The binder covered an exposed strand edge on its target, a NUDIX domain-containing protein from Actinomycetes, along with the largely nonpolar surface beside it and the acidic end of a nearby helix. It was a 64-residue minibinder whose second strand paired with that edge while its two helices lay against the neighbouring side chains.

Target sequence: MSELTLPISVKGVVINDGRVLLLRNHRNEWELPGGRLELGETPAECLAREIVEETLWRVSVHDIISSWIHHIPQVDKHVFIVRTAAFRTVTPFR

Starting binder sequence: EAVELEITYGKGGRPKLIIRADNPKELYEALKIILKDQPEEKDEKVLNELIKEIVDVWERDRKQ

Co-folded model of the target and the binder:
């Protein structure tokens, strides 16, 4: 008997004052912001943490938009992806 | 009034692209160009669905 285990990544459609945020990844591609879910946090907490780390913005995280499993063929690994919406809740500091 | 793109680089964090558009059609077209190289979203139908989701979220923010 075996258990299914796979990492979870949370991605966000982040809106700041009518603007959409994308981040540059290590492959020089634009992608939605997000990161790996850590033990003890919800997907909302995960996205909020990642956004503060990248931008210093605080966000209100809303409902899950979609989810899927992404296959990484190079290492034959699968990641569970959660996409959600988030909106900046404080004025920009710049 | 066209799409405005701002790329920022700073200490800490990854480079950021902030996209502003005057209407949903302009935003959709800009995102289609910007996101065309996404490895997970190379299927055009899947990419278009992603972009529609982004535009939908963006439109809800504008409606208040």
């Amino acid at each position: 008997m075996s258990e299914l285990t796979l990492p979870i990544s949370v991605k966000g459609v982040v809106i700041n004052d009518g603007r959409v945020l994308l981040l540059r990844n290590h492959r020089n591609e634009w992608e939605l912001p997000g990161g790996r879910l850590e033990l003890g946090e919800t997907p909302a907490e995960c996205l909020a943490r990642e956004i503060v780390e990248e931008t210093l913005w605080r966000v209100s995280v809303h409902d899950i938009i979609s989810s899927w499993i992404h296959h990484i063929p190079q290492v034959d690994k699968h990641v569970f992806i959660v996409r959600t919406a988030a909106f900046r809740t404080v004025t920009p500091f710049r | 009034e066209a799409v405005e793109l701002e790329i920022t680089y700073g200490k800490g964090g990854r480079p950021k692209l902030i996209i502003r558009a005057d209407n949903p059609k302009e935003l959709y077209e800009a995102l289609k160009i910007i996101l065309k190289d996404q490895p997970e979203e190379k299927d055009e139908k899947v990419l278009n669905e992603l972009i529609k989701e982004i535009v939908d979220v963006w439109e809800r923010d504008r409606k208040q």

All structures and effects described here came from structure prediction, and binding was never measured. Each design was made from the parent sequence, the best found up to that point, and replaced it only if predicted affinity increased. Mutated residues always belong to the binder.

## Design 1: Val57Asn

Val57, on the binder's second helix, packed against target Val13, Ile15, Ala85 and Phe87. With asparagine there, predicted affinity decreased sharply, and no reliable binding pose was found. The amide probably lacked hydrogen-bonding partners among these nonpolar side chains, making it costly to bury.

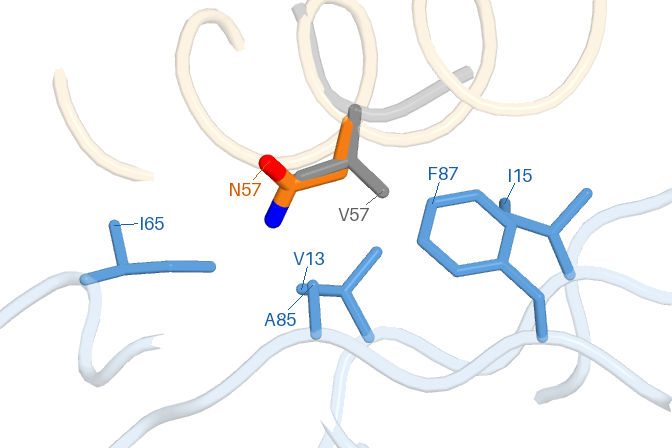
Val57Asn laid onto the parent's pose near target Val13, Ile15, Ala85 and Phe87, with the old side chain gray, the new one orange and target residues blue. In every panel, a dashed line is a polar contact in that particular model; the text goes by what most predictions agree on, which may be fewer bonds.

## Design 2: Arg14Thr

On the second strand, Arg14 lay against target Leu23, formed salt bridges with Glu31 and Glu54, and made a backbone hydrogen bond to Glu54. Threonine caused a large decrease in predicted affinity and left the complex poorly defined. The short, branched side chain may have lacked the reach to cover Leu23, besides giving up the charge.

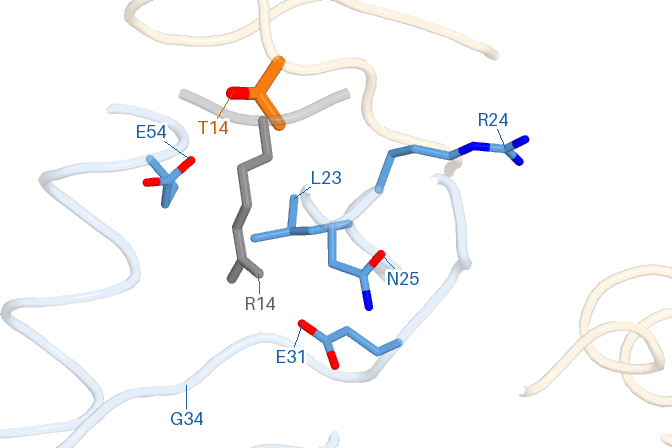
Arg14Thr with target Leu23, Glu31 and Glu54.

## Design 3: Ile54Gly

Ile54 projected from the second helix onto target Val13, Val20 and Leu32. Predicted affinity decreased steeply on mutation to glycine, and the binder could not be placed reliably. Removing the side chain presumably left a hydrophobic cavity and may also have destabilized the helix.

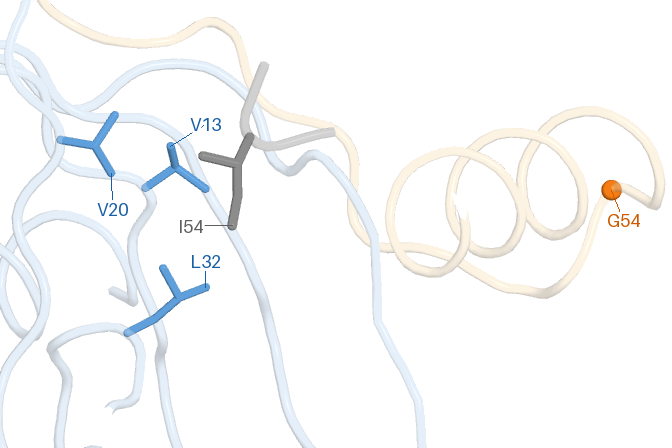
Ile54Gly laid onto the parent's pose beside target Val13, Val20 and Leu32.

## Design 4: Glu40Tyr

The loop residue Glu40 only grazed target His70. Tyrosine increased predicted affinity, and this design became the parent sequence. The new ring packed against His70, perhaps offering it a broader surface than glutamate had, although this contact did not persist in later models.

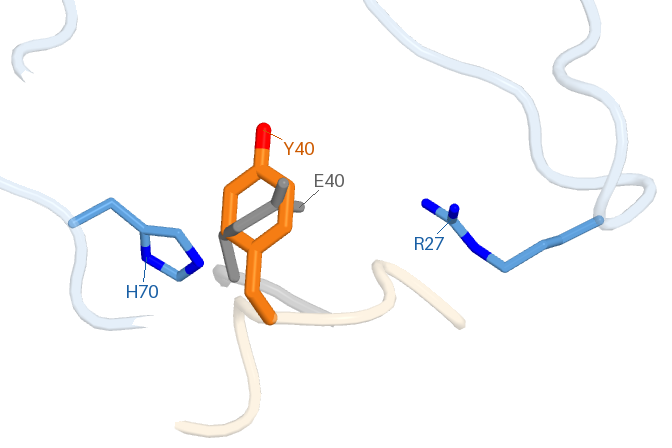
Glu40Tyr with target Arg27 and His70.

## Design 5: Pro15Glu

Pro15, on the second strand, packed against target Arg24 and shared a backbone hydrogen bond with it. Glutamate left predicted affinity essentially unchanged. It kept those contacts, added a salt bridge to Arg24 and reached target Trp30. Binder Arg14 and Lys16 meanwhile lost their hydrogen bonds to the backbone of target Glu54, which may have offset any gain.

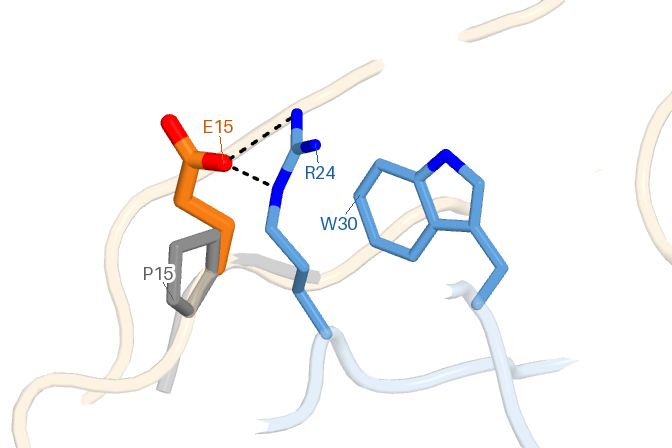
Pro15Glu with target Arg24 and Trp30.

## Design 6: Leu50His

Leu50, on the second helix, rested against target Arg83. With histidine, predicted affinity held steady. The ring packed on target Trp68 and Arg83 and hydrogen-bonded to the latter, while binder Trp58 and Asp61 lost contacts with target Gly18. This position seemed able to accommodate a polar group.

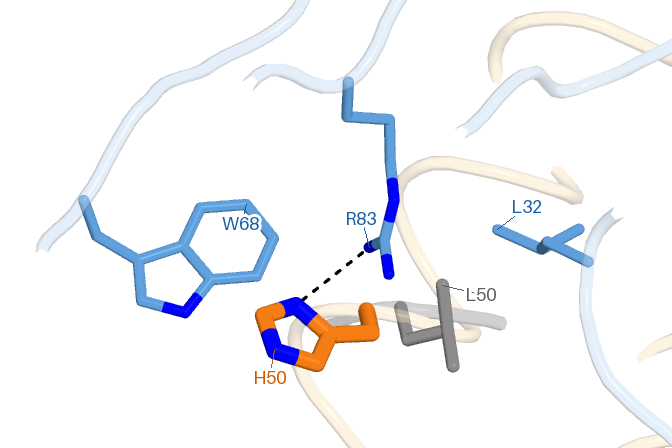
Leu50His with target Leu32, Trp68 and Arg83.

## Design 7: Trp58Leu

Trp58, also on the second helix, covered target Ile15, Gly18 and Val20 and hydrogen-bonded to the Gly18 backbone. Its replacement by leucine greatly decreased predicted affinity, with no dependable pose. Hydrophobicity alone was evidently insufficient, probably because leucine has neither the breadth of the indole ring nor its hydrogen-bond donor.

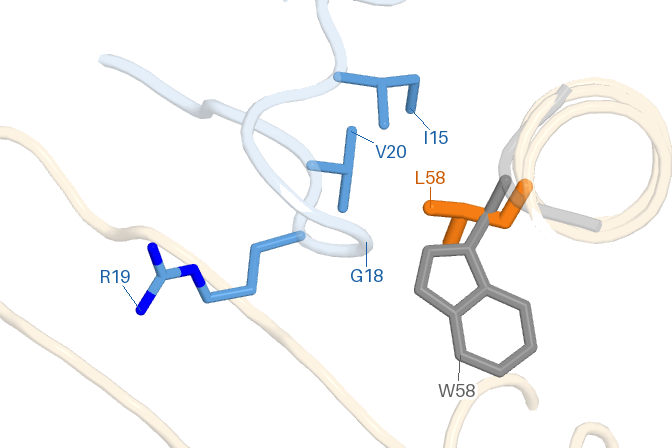
Trp58Leu with target Ile15, Gly18 and Val20.

## Design 8: Lys16Arg/Leu17Glu/Leu50Ser/Ile54Phe

On the second strand, Lys16 packed on target Leu21, Leu23 and Thr55 and hydrogen-bonded to the Glu54 backbone, while Leu17 paired with target Leu22 and packed on it and Trp30. The binder's helical Leu50 touched target Arg83, and Ile54 met Val13, Val20 and Leu32. Together the mutations decreased predicted affinity severely, and no credible complex emerged. A buried charge at 17 and crowding at 54 were plausible causes, but they could not be separated.

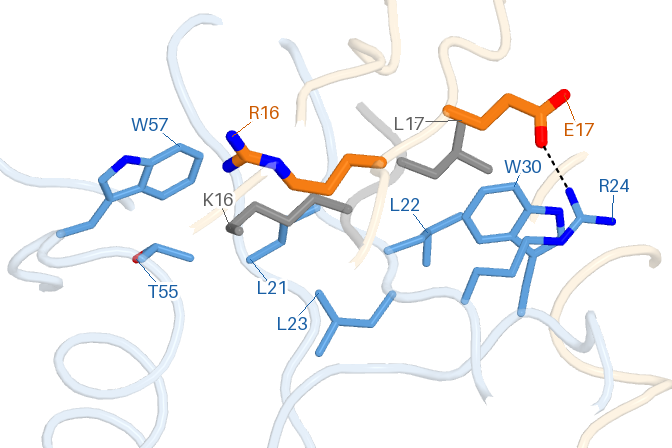
Lys16Arg and Leu17Glu with target Leu21, Leu22, Leu23, Trp30 and Thr55.

## Design 9: Ile18Leu

Ile18 extended from the second strand onto target Arg19, Leu21 and Trp57. Predicted affinity increased with leucine, which was carried forward. Leucine touched the same residues, so its own contacts did not explain the gain. Elsewhere, binder Glu6 formed a salt bridge with target Arg19, and binder Arg20 a salt bridge and hydrogen bond with target Asp17, while contacts with target Gly18 were lost. The different branching may have subtly reseated the strand.

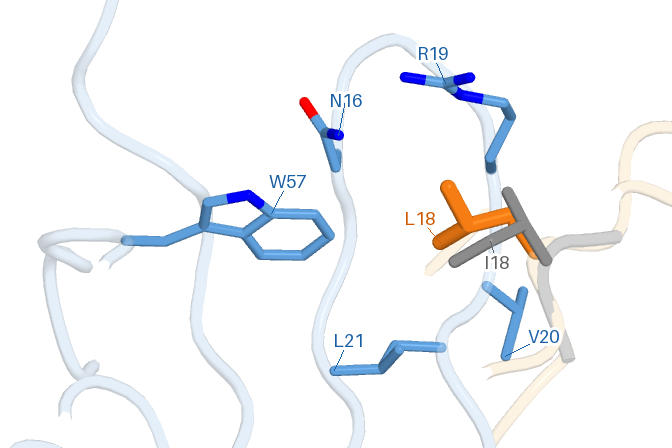
Ile18Leu with target Arg19, Leu21 and Trp57.

## Design 10: Arg14Met/Tyr40Glu/Lys42Thr/Asp61Gly

Arg14 retained its salt bridges and packed on target Leu23 and Arg24. In the loop, Tyr40 now merely brushed target Glu31 and Lys42 made no lasting contact, while Asp61 on the second helix lay against target Ile15 and Phe87. There was no appreciable change in predicted affinity.

Met14 packed on target Leu23, Asn25 and Glu54 and kept the backbone hydrogen bond. Glu40 and Gly61 made only glancing contacts, and Thr42 no steady one. Set beside design 2, this suggested that a long side chain at 14 mattered more than a positive charge, though the other mutations clouded the comparison.

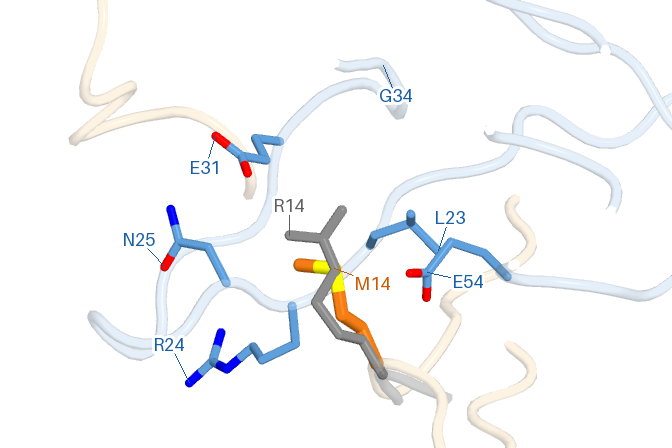
Arg14Met with target Leu23, Asn25, Glu31 and Glu54.

## Design 11: Arg14Glu/Ile19Met/Glu41Asn/Gln64Asn

Arg14 bridged target Glu31 and Glu54, and Ile19, further along the strand, paired with target Val20 and packed on Leu22. The loop residues Glu41 and Gln64 had no stable partners. This combination decreased predicted affinity. Glu14 sat near the like charge of target Glu54, and Met19 kept its backbone pairing but lost Leu22. Repulsion was a likely contributor, although no mutation was tested alone.

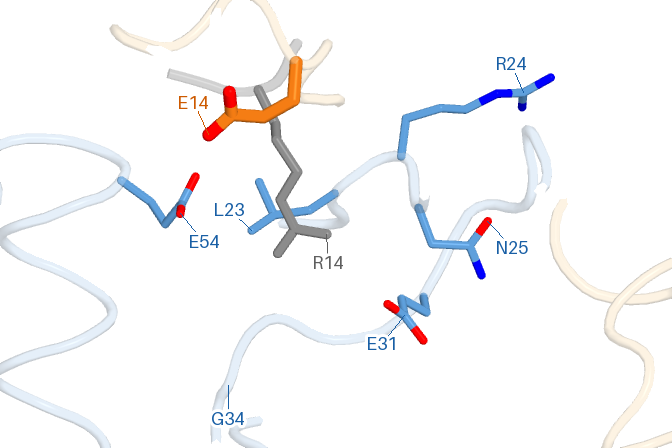
Arg14Glu with target Leu23, Glu31 and Glu54.

## Design 12: Lys16Met/Asn23Ser/Asp37Asn/Gln38Asp

Lys16 lay across target Leu21, Leu23 and Thr55 and hydrogen-bonded to the Glu54 backbone. Among the loop residues, Asn23 had no steady contact, Asp37 skimmed target Glu29, and Gln38 packed on target Glu31 and hydrogen-bonded to the Trp30 backbone. An increase in predicted affinity made this design the parent sequence.

Met16 gave up the hydrogen bond but extended the packing to target Trp57, and binder Lys11 gained a backbone pairing with target Glu54. Ser23 and Asn37 behaved like their predecessors, while Asp38 left the interface. Methionine plausibly suited this nonpolar patch better than lysine, but the gain could be credited only to the whole set.

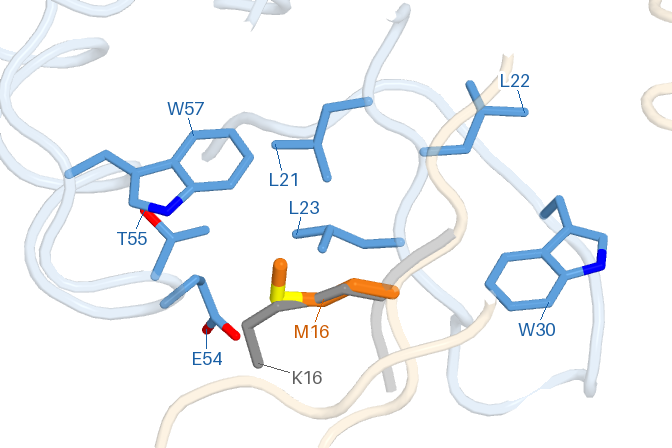
Lys16Met with target Leu21, Leu23, Glu54, Thr55 and Trp57.

## Design 13: Pro15Val

In the new parent sequence, Pro15 paired with target Arg24 and packed on Arg24 and Trp30. Predicted affinity was much the same with valine. All these contacts survived, and binder Ile7 regained an earlier contact with Trp30. The backbone pairing apparently did not depend on the proline ring.

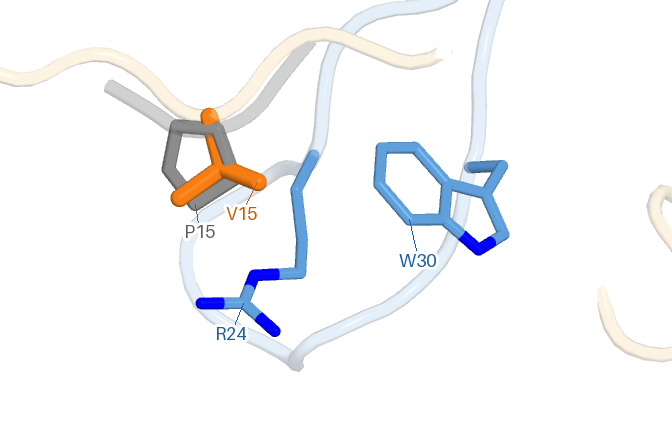
Pro15Val with target Arg24 and Trp30.

## Design 14: Lys11Asn/Pro15Asp/Ile19Val/Ile51Val

Lys11, on the first strand, paired with target Glu54. Pro15 contacted target Arg24 and Trp30, Ile19 contacted Val20 and Leu22, and the helical Ile51 had no lasting partner. The mutations had little net effect on predicted affinity.

Asn11 added a hydrogen bond to the backbone of target Glu53 and packed on Leu56, and Asp15 formed a salt bridge with Arg24. However, Val19 no longer reached Leu22, binder Arg14 lost its bridge to Glu54, and binder Trp58 slipped off Val20. Gains and losses may have cancelled.

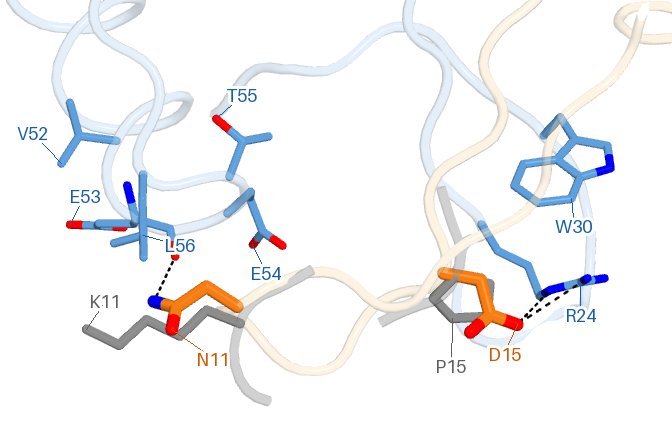
Pro15Asp and Lys11Asn with target Arg24, Trp30, Glu53, Glu54 and Leu56.

## Design 15: Gly10Ala

Gly10, on the first strand, made only marginal contact with target Glu54. Alanine neither increased nor decreased predicted affinity noticeably. Its methyl group packed on target Thr55, but neighbouring binder Lys11 lost its pairing with Glu54, suggesting a local rearrangement without net benefit.

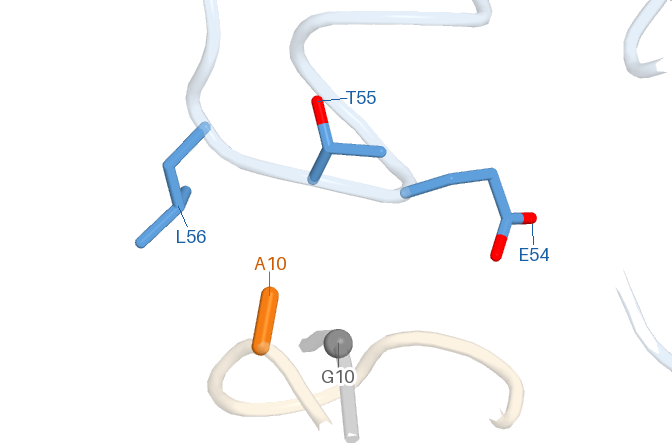
Gly10Ala with target Glu54, Thr55 and Leu56.

## Design 16: Glu41Arg

The loop residue Glu41 had no consistent contact with the target. Reversing its charge left predicted affinity about level. Arg41 approached target Glu29 and Glu31 only loosely, probably too loosely to profit from their opposite charge.

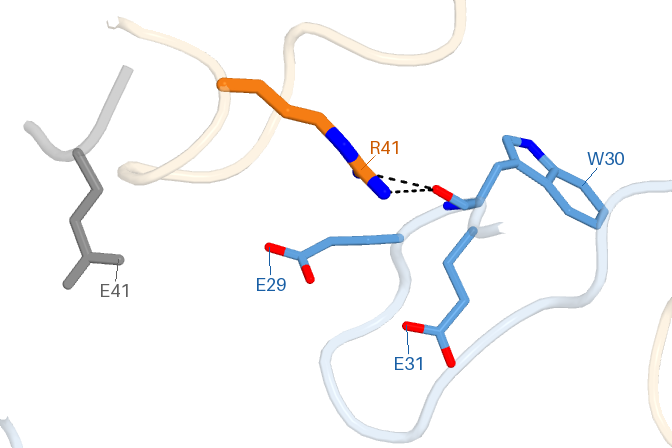
Glu41Arg with target Glu29, Trp30 and Glu31, the old binder laid onto the new pose.

## Design 17: Leu17Thr

Leu17, in the middle of the second strand, paired with target Leu22 and packed on Leu22 and Trp30. Predicted affinity decreased substantially with threonine. Thr17 kept the same partners, and the only contact lost was between binder Met16 and target Trp57, which hardly explained so large an effect. A smaller, polar side chain probably filled this hydrophobic site poorly, a reading consistent with design 8.

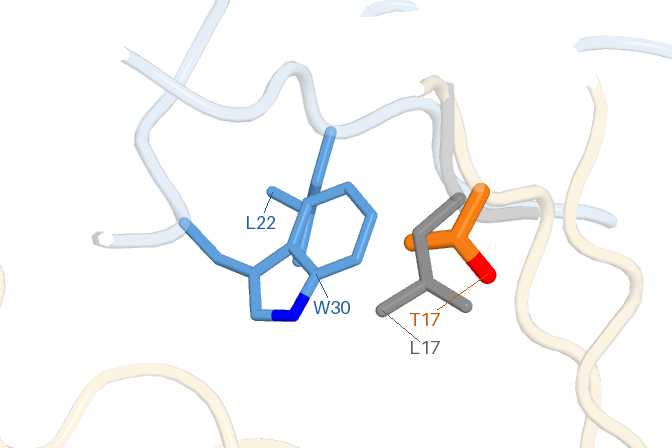
Leu17Thr with target Leu22 and Trp30.

## Design 18: Leu50Met

Leu50 by now packed on both target Leu32 and Arg83. Methionine made no real difference to predicted affinity and kept both contacts, as expected of a similarly sized nonpolar residue. New salt bridges from binder Glu41 to target Arg83 and from binder Arg60 to target Asp63 brought no evident advantage.

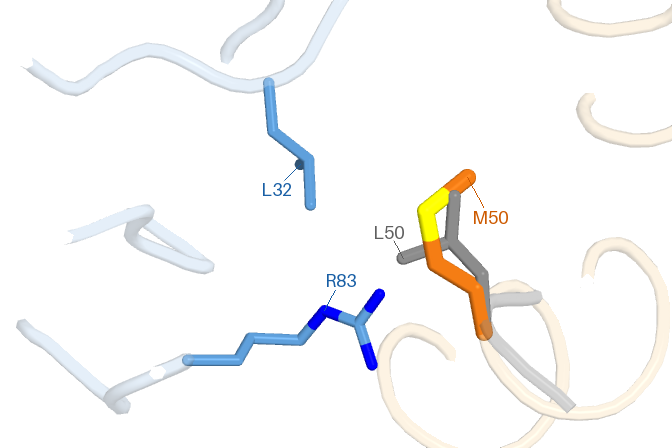
Leu50Met with target Leu32 and Arg83.

## The best design and the target's preferences

Design 12 was the best overall, carrying Lys16Met/Ile18Leu/Asn23Ser/Asp37Asn/Gln38Asp/Glu40Tyr. Its interface was modelled with confidence, and its predicted affinity showed a large increase over the starting binder.

Final binder sequence: EAVELEITYGKGGRPMLLIRADSPKELYEALKIILKNDPYEKDEKVLNELIKEIVDVWERDRKQ

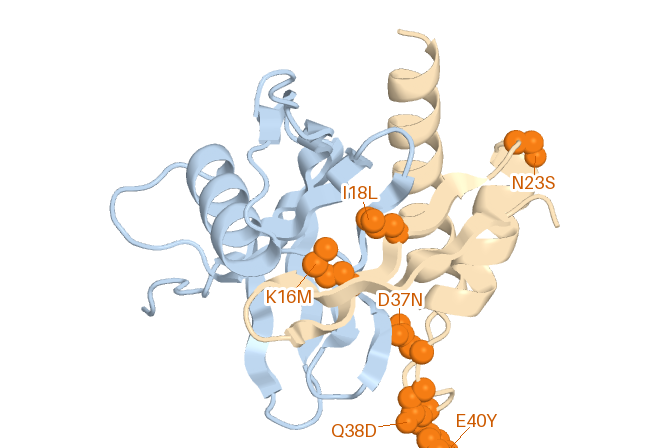
The whole final complex, with the target pale blue, the binder pale orange and the side chains that differ from the start as orange spheres.

The predictions favored a binder strand paired through positions 15, 17 and 19 with target Arg24, Leu22 and Val20, with nonpolar side chains on both faces. These were Leu17 against target Leu22 and Trp30, and Leu18 and probably Met16 against target Leu21 and Trp57. Position 14 appeared to need a long side chain over target Leu23, either arginine or, in combination, methionine. On the second helix, the models favored hydrophobic Ile54 and Val57 over the patch around target Val13, and the broad, hydrogen-bonding Trp58 beside target Ile15, Gly18 and Val20.

Positions 10, 15, 41 and 50 tolerated substitution, and extra salt bridges did not by themselves increase predicted affinity. Tyrosine helped at 40, though no lasting contact accounted for it. The predictions argued against polar residues at 17 or 57, smaller side chains at 54 or 58, and threonine or, less certainly, an acidic residue at 14.